# Nanobody design against a Sphingobacterium HPt domain

The target was an HPt domain-containing protein from Sphingobacterium, possibly one domain of a longer chain. The binding site lay mostly on helices in its C-terminal half and on the loop between them.

Target sequence: MSKYLYIQPDLIKNNMFGDDQMIKTFIGMYLTHCQTDFNNLSQAVEQQDLAEISSKAHHMKPTMAYIGAKELHVQFQVLETAARRGTDLALILPLFHDLKKQFNHVMMELDHFYSSLS

Starting nanobody: QVQLQESGGGLVQAGGSLRLSCTASGRIFSILTMGWFRQAPGKEREFVATVLWSDGYTDYADSVKGRFTISRDNAKNTVYLQMNSLKPEDTAVYYCAALVRIDRRYFYLENYWGQGTQVTVSS

The two are predicted to dock like this:
Amino acid sequence: MSKYLYIQPDLIKNNMFGDDQMIKTFIGMYLTHCQTDFNNLSQAVEQQDLAEISSKAHHMKPTMAYIGAKELHVQFQVLETAARRGTDLALILPLFHDLKKQFNHVMMELDHFYSSLS
Amino acid sequence: QVQLQESGGGLVQAGGSLRLSCTASGRIFSILTMGWFRQAPGKEREFVATVLWSDGYTDYADSVKGRFTISRDNAKNTVYLQMNSLKPEDTAVYYCAALVRIDRRYFYLENYWGQGTQVTVSS
């Protein structure tokens, strides 16, 4: 079984034609930009801004697909949709809690994958 | 179509306990979040407690922390609110709320409210 539960290293490698240098450069930039974007989403949640929550969650979806984080991609879609529909924030916060936990696991897996490249 | 049916309200003396339940029925693919809100006369509806259906993560309003416990029974699509050490200030209509997926596709999220159940705490 794969060592990675949330990302798909084979998909990432295929996207970079198996070139370890390209993969390492991509993951390095991804780790920085993705964390920044997630922090922006977290701030929108703290500010209770449904429009910003929807916008920031929407922005995260393509980046999850690129690393093969299919479940996390769905979770961002759910958060975006709930916020766009004006769902009471109290019903949204548990969704964000779960998503944040999974996002942190994904980032840990990416960091491990990055370190494993020659 | 999804319906939320609350039960368990009533009249209780201060310091007493009540247990509310709310069952979701109808066309549901999955429940995401369920919770309780309340509305006292002349006040806006306020959050009481929520539970995340996937892992049971809970959140509570500060005013009820330590006195109220939310729990769920996944098999019955039912959420419970155990209310202990009740105060006259807890008097309100308690509403069940749910965020559900109606269909396998994530675009079909719907938010539902129950009709409410009266809780009256006498001094």

All structures and outcomes here are a model's predictions, plausible but never checked by experiment. Numbering runs sequentially along each chain, not by an antibody scheme. Each variant was built on and compared with the incumbent, the best design up to that point.

## 1. L109V

In the nanobody's CDR3, L109 lay against target V78, T81 and A82, with a backbone hydrogen bond to R85. Substituting valine was predicted to be helpful, and this variant became the incumbent. V109 kept all those contacts, while binder N111 reached target T87. The shorter side chain may have sat more comfortably against the helix.

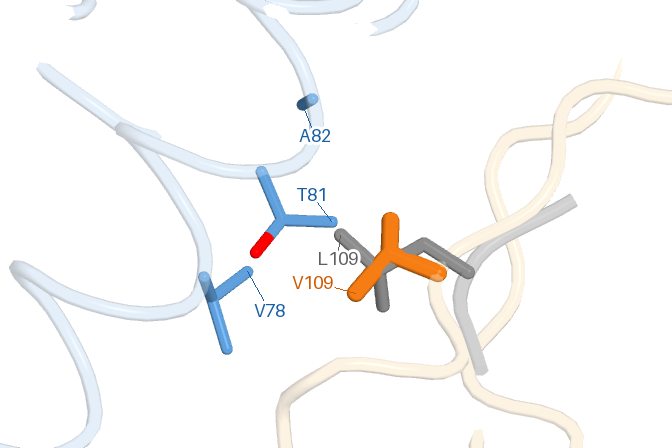
L109V beside target V78, T81 and A82, with the old side chain gray, the new one orange and target residues blue. Throughout, dashed lines are the polar contacts of just the one model drawn; the text follows the consensus of the predictions, so the two can differ.

## 2. T33V

T33 in CDR1 touched target L91 and P94 and hydrogen-bonded to the L91 backbone. The valine variant ranked higher and was carried forward. V33 gave up the hydrogen bond and contacted P94 and L95, while binder L32 picked up target V78 and binder L99 met L91. Valine has threonine's shape with a methyl in place of the hydroxyl, which probably suited this greasy patch.

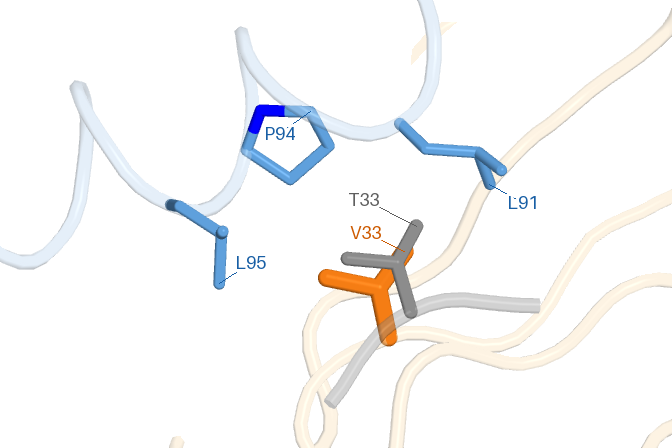
T33V with target L91, P94 and L95.

## 3. E110K

E110 in CDR3, initially salt-bridged to target R85, only grazed it in the incumbent. The predicted effect of lysine was negative, so glutamate stayed. K110 put a positive charge near the arginine, making repulsion the likely cause, and the recently gained L32 and L99 contacts disappeared.

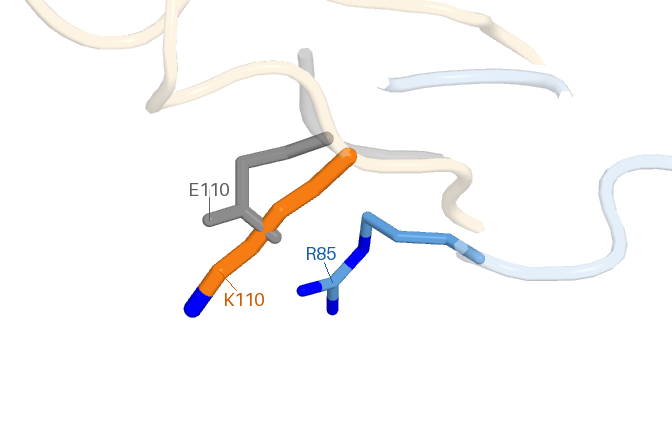
E110K next to target R85.

## 4. I28T, Y57W, Y106G and F107Y

Binder I28 (CDR1) and Y106 (CDR3) had no consistent partners, while Y57 (CDR2) touched target H97 and F107 (CDR3) touched Q77. With all four substitutions the nanobody was more likely to bind, by the model, and became the incumbent.

W57 covered both P94 and H97, the G106 backbone hydrogen-bonded to T81, Y107 stayed on Q77, and T28 remained unengaged. Binder R101 also reached target V78, and V33 met L91. The broader ring at 57 or glycine's backbone freedom could have helped, but neither was tested alone.

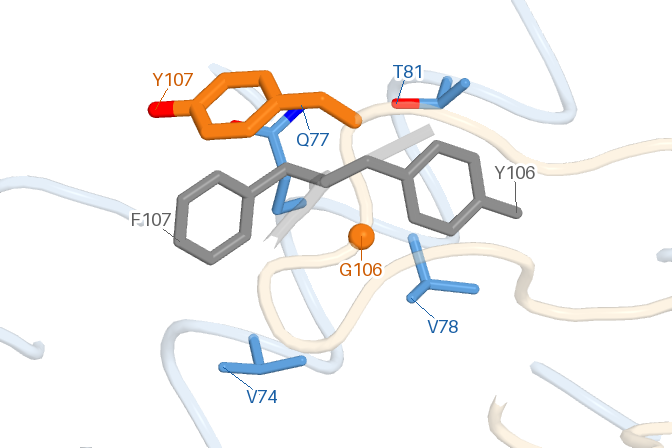
F107Y and Y106G near target V74, Q77, V78 and T81.

## 5. R105H

R105 in CDR3 only brushed target V74 and Q77. Histidine was predicted to be harmless but no improvement, and was not kept. Its contacts were equally faint, suggesting a peripheral position.

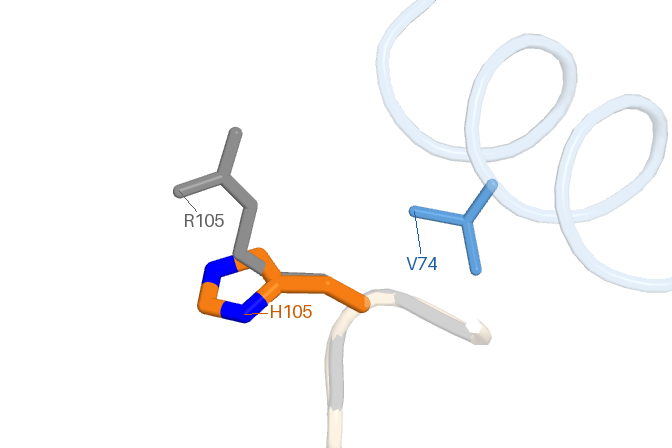
R105H near target V74.

## 6. Y107F

Binder Y107 rested against target Q77. Returning to phenylalanine left the ranking about the same, and the incumbent stood. F107 held the same contact, so the hydroxyl probably contributed little to the gain in variant 4.

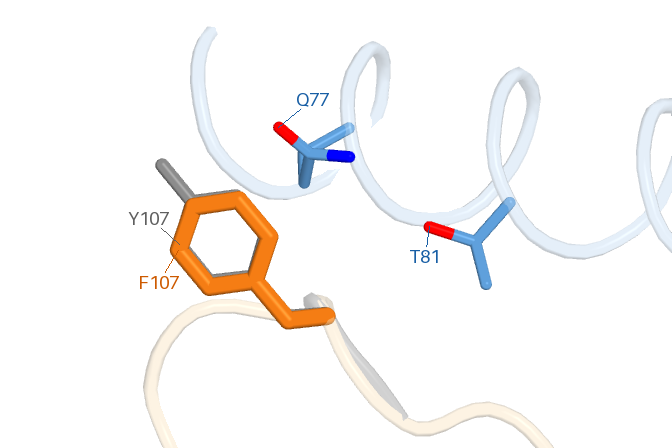
Y107F with target Q77 and T81.

## 7. V33L, T50F, L52K and W57N

Binder V33 contacted target L91, P94 and L95. In CDR2, T50 skimmed A90, L91 and P94, L52 touched P94 and D98, and W57 covered P94 and H97. Together the substitutions were predicted to be very harmful, and were discarded.

The model could not place this nanobody reliably. All four positions had bordered P94, so extra bulk at 33 and 50, a charge at 52 or the missing ring at 57 could each have disrupted the fit.

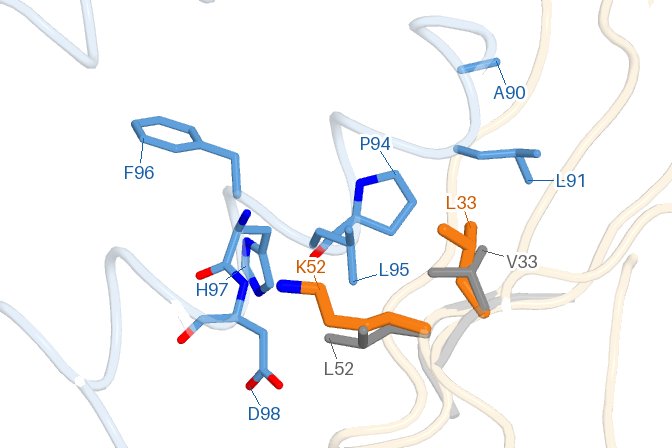
V33L and L52K laid onto the incumbent's pose, near target A90, L91 and P94 through D98.

## 8. V33T

Binder V33 sat against target L91, P94 and L95. Restoring threonine ranked lower, so valine stayed. T33 recovered its hydrogen bond to the L91 backbone but lost L95, and binder W57 gained a hydrogen bond to target H97. As in variant 2, nonpolar contact at 33 appeared to be worth more than a hydrogen bond.

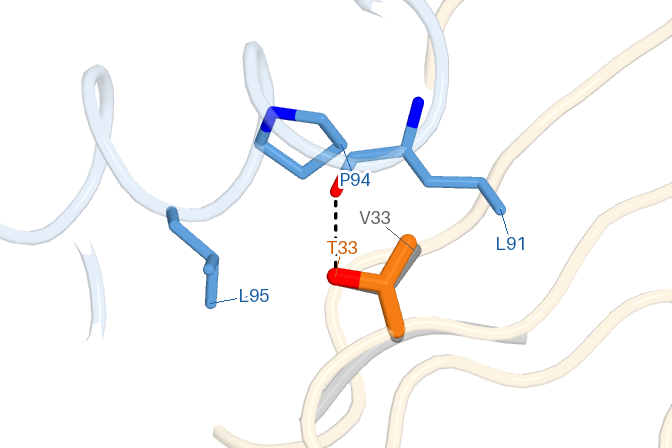
V33T against target L91, P94 and L95.

## 9. D55Q, W57N, E110H and N111R

Binder D55 in CDR2 formed a salt bridge with target K101, despite lying near the like-charged D98. W57 covered P94 and H97, E110 paired with R85, and N111 lightly touched T87 and L91. The combined predicted effect was strongly negative, and the incumbent remained.

The nanobody shifted to another pose. Q55 met target H59, N57 grazed target H33, and H110 grazed N15. R111 formed a backbone hydrogen bond with N15 and lay against M16, M22 and F26. Removing both salt bridges and the tryptophan plausibly undermined the original pose, though the blame could not be divided.

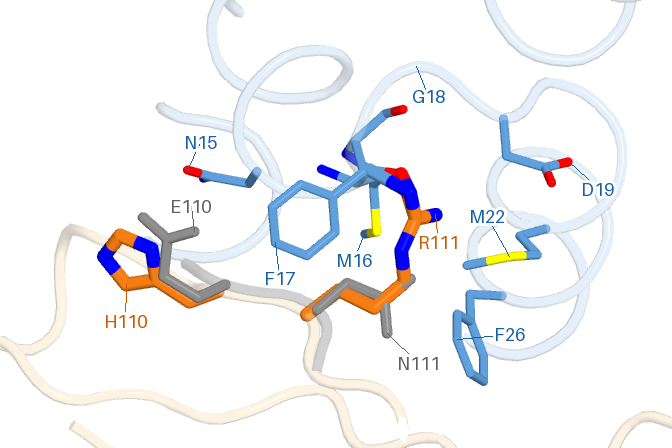
N111R and E110H near target N15 through D19, M22 and F26, with the old binder laid onto the new pose.

## 10. V33P

Proline was tried in place of binder V33, which touched target L91, P94 and L95. This variant was much less likely to bind, by the model, and was dropped. P33 reached the same residues, so the contacts did not explain the result. Proline lacks a backbone NH and may have strained the end of CDR1.

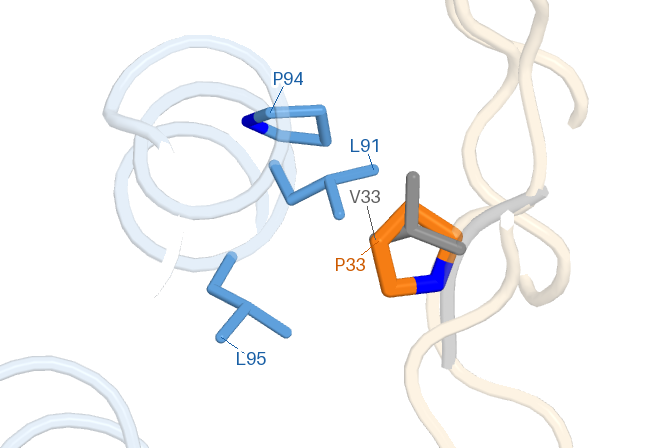
V33P among target L91, P94 and L95.

## 11. L52Q

Binder L52 lay across target P94 and D98. Glutamine was predicted to be harmful and was not adopted. Q52 kept both partners, but binder S54 lost its hydrogen bond to D98, while W57 gained one to H97. A polar amide was probably a poorer cover for the proline ring.

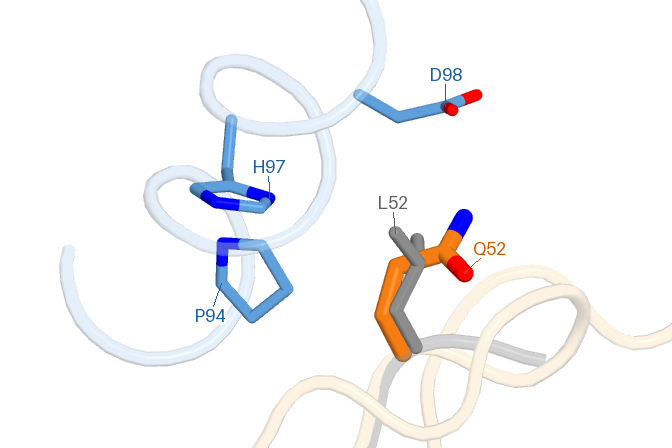
L52Q with target P94, H97 and D98.

## 12. Y107K

The ring of binder Y107 leaned on target Q77. The predicted effect of lysine was neutral, leaving the incumbent in place. K107 still touched Q77, so this contact seemed not to need an aromatic.

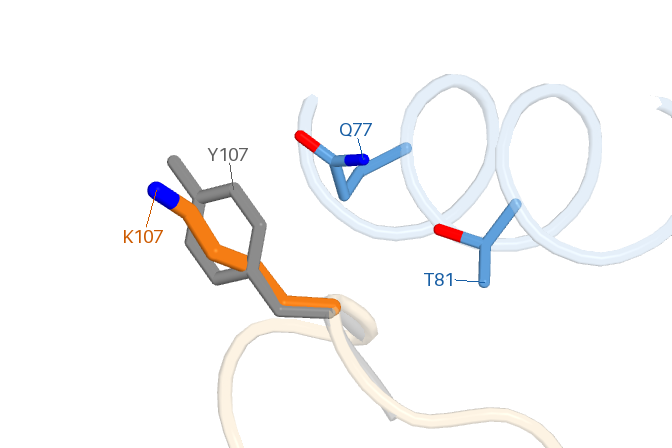
Y107K beside target Q77 and T81.

## 13. Y107T

Binder Y107, the partner of target Q77, was next shortened to threonine. This ranked about level with the incumbent, which was retained. T107 also reached Q77, and binder A97 gained contact with target L91. Size apparently mattered little at 107.

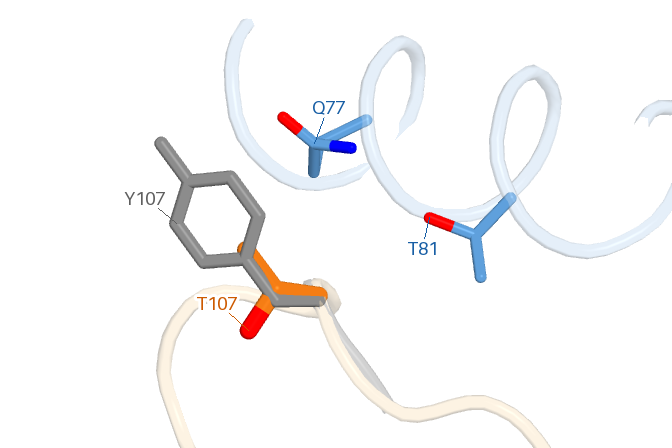
Y107T near target Q77 and T81.

## 14. W57S, A97L, Y107T and V109L

Binder W57 covered target P94 and H97, A97 in CDR3 just reached L91, Y107 touched Q77, and V109 met V78 and T81. The variant ranked far lower and was set aside.

No dependable binding arrangement emerged. Y107T had been tolerated alone, so suspicion fell on the lost tryptophan, possible crowding at binder position 97, and the reversal of L109V.

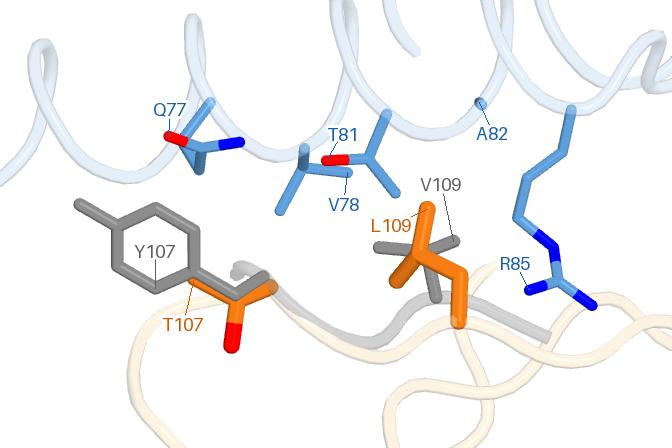
V109L and Y107T with target Q77, V78, T81, A82 and R85.

## 15. V33I

Isoleucine added one carbon to binder V33, which nestled against target L91, P94 and L95. This was predicted to be very harmful, and valine was kept. I33 held the same partners, but in CDR3, L99 lost target T87 and G106 lost its hydrogen bond to T81. The space may have been too tight, with the extra bulk disturbing the neighboring loop.

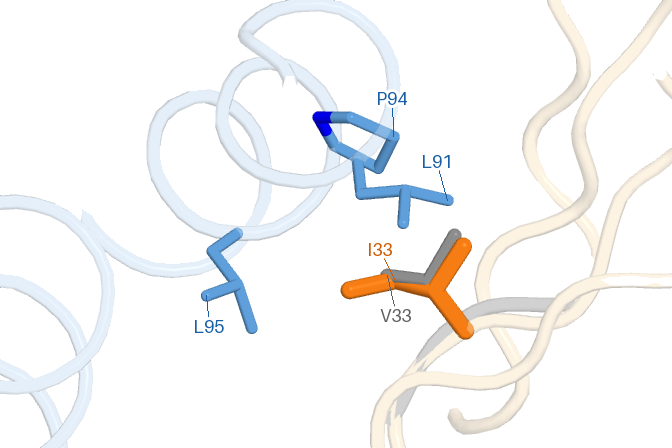
V33I with target L91, P94 and L95.

## 16. D59M

D59 in CDR2 made only glancing contact with target L93. Methionine was predicted to be harmless, without displacing the incumbent. M59 lay against A90 and L93, and binder T50 hydrogen-bonded to the A90 backbone. These added contacts brought no clear benefit, perhaps because they were at the rim of the site.

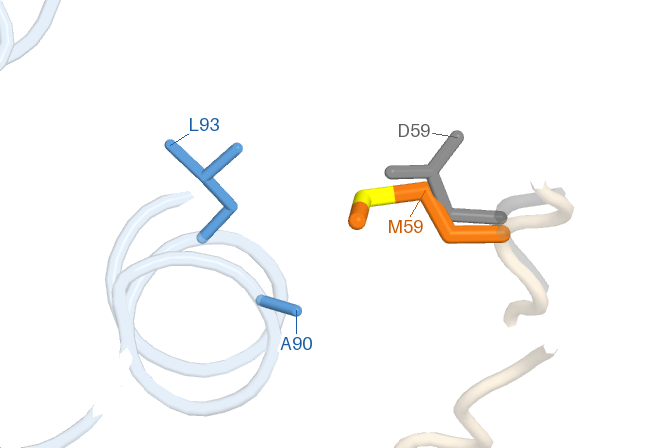
D59M beside target A90 and L93.

## 17. L52I

Binder L52, resting on target P94 and D98, was exchanged for its isomer. The predicted effect was strongly negative, and leucine stayed. I52 kept both partners and added H97, so lost contacts were not the explanation. Branching closer to the backbone may have fitted poorly, which would mean that shape mattered here as well as hydrophobicity.

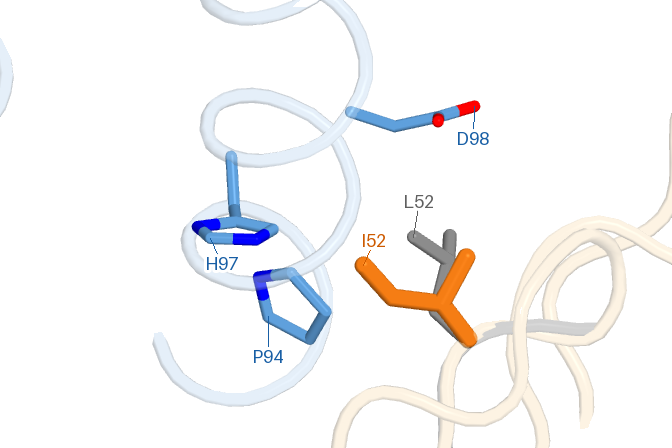
L52I against target P94, H97 and D98.

## The resulting design and what the target wants

Variant 4 was the best overall, carrying I28T, T33V, Y57W, Y106G, F107Y and L109V. It ranked far higher than the starting nanobody, and its interface was predicted with confidence.

Final sequence: QVQLQESGGGLVQAGGSLRLSCTASGRTFSILVMGWFRQAPGKEREFVATVLWSDGWTDYADSVKGRFTISRDNAKNTVYLQMNSLKPEDTAVYYCAALVRIDRRGYYVENYWGQGTQVTVSS

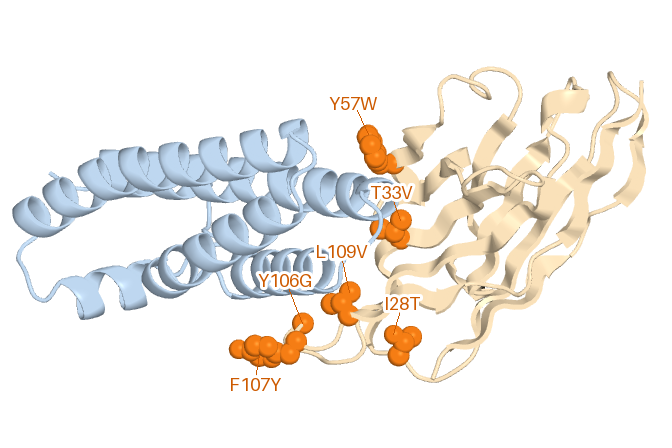
The final complex, with the target pale blue, the binder pale orange and side chains changed from the start as orange spheres.

The predictions favored closely fitted nonpolar cover for target L91, P94 and L95. That meant valine at binder position 33 and leucine at 52, with L32 and L99 alongside and framework F37 and F47 against target A90. Tryptophan at 57 covered P94 and H97, although it was only ever changed along with other residues.

On the adjacent helix, the model preferred valine to leucine at binder position 109, against V78 and T81, and the best design had a G106 backbone hydrogen bond to T81. It favored glutamate over lysine at 110, opposite target R85. Binder D55 paired with K101 and S54 with D98, but neither was tested in isolation. Binder positions 59, 105 and 107 tolerated the substitutions tried.

The predictions argued against a positive charge facing R85, and against polar, bulkier or differently shaped replacements at binder positions 33 and 52, where even isoleucine was strongly disfavored.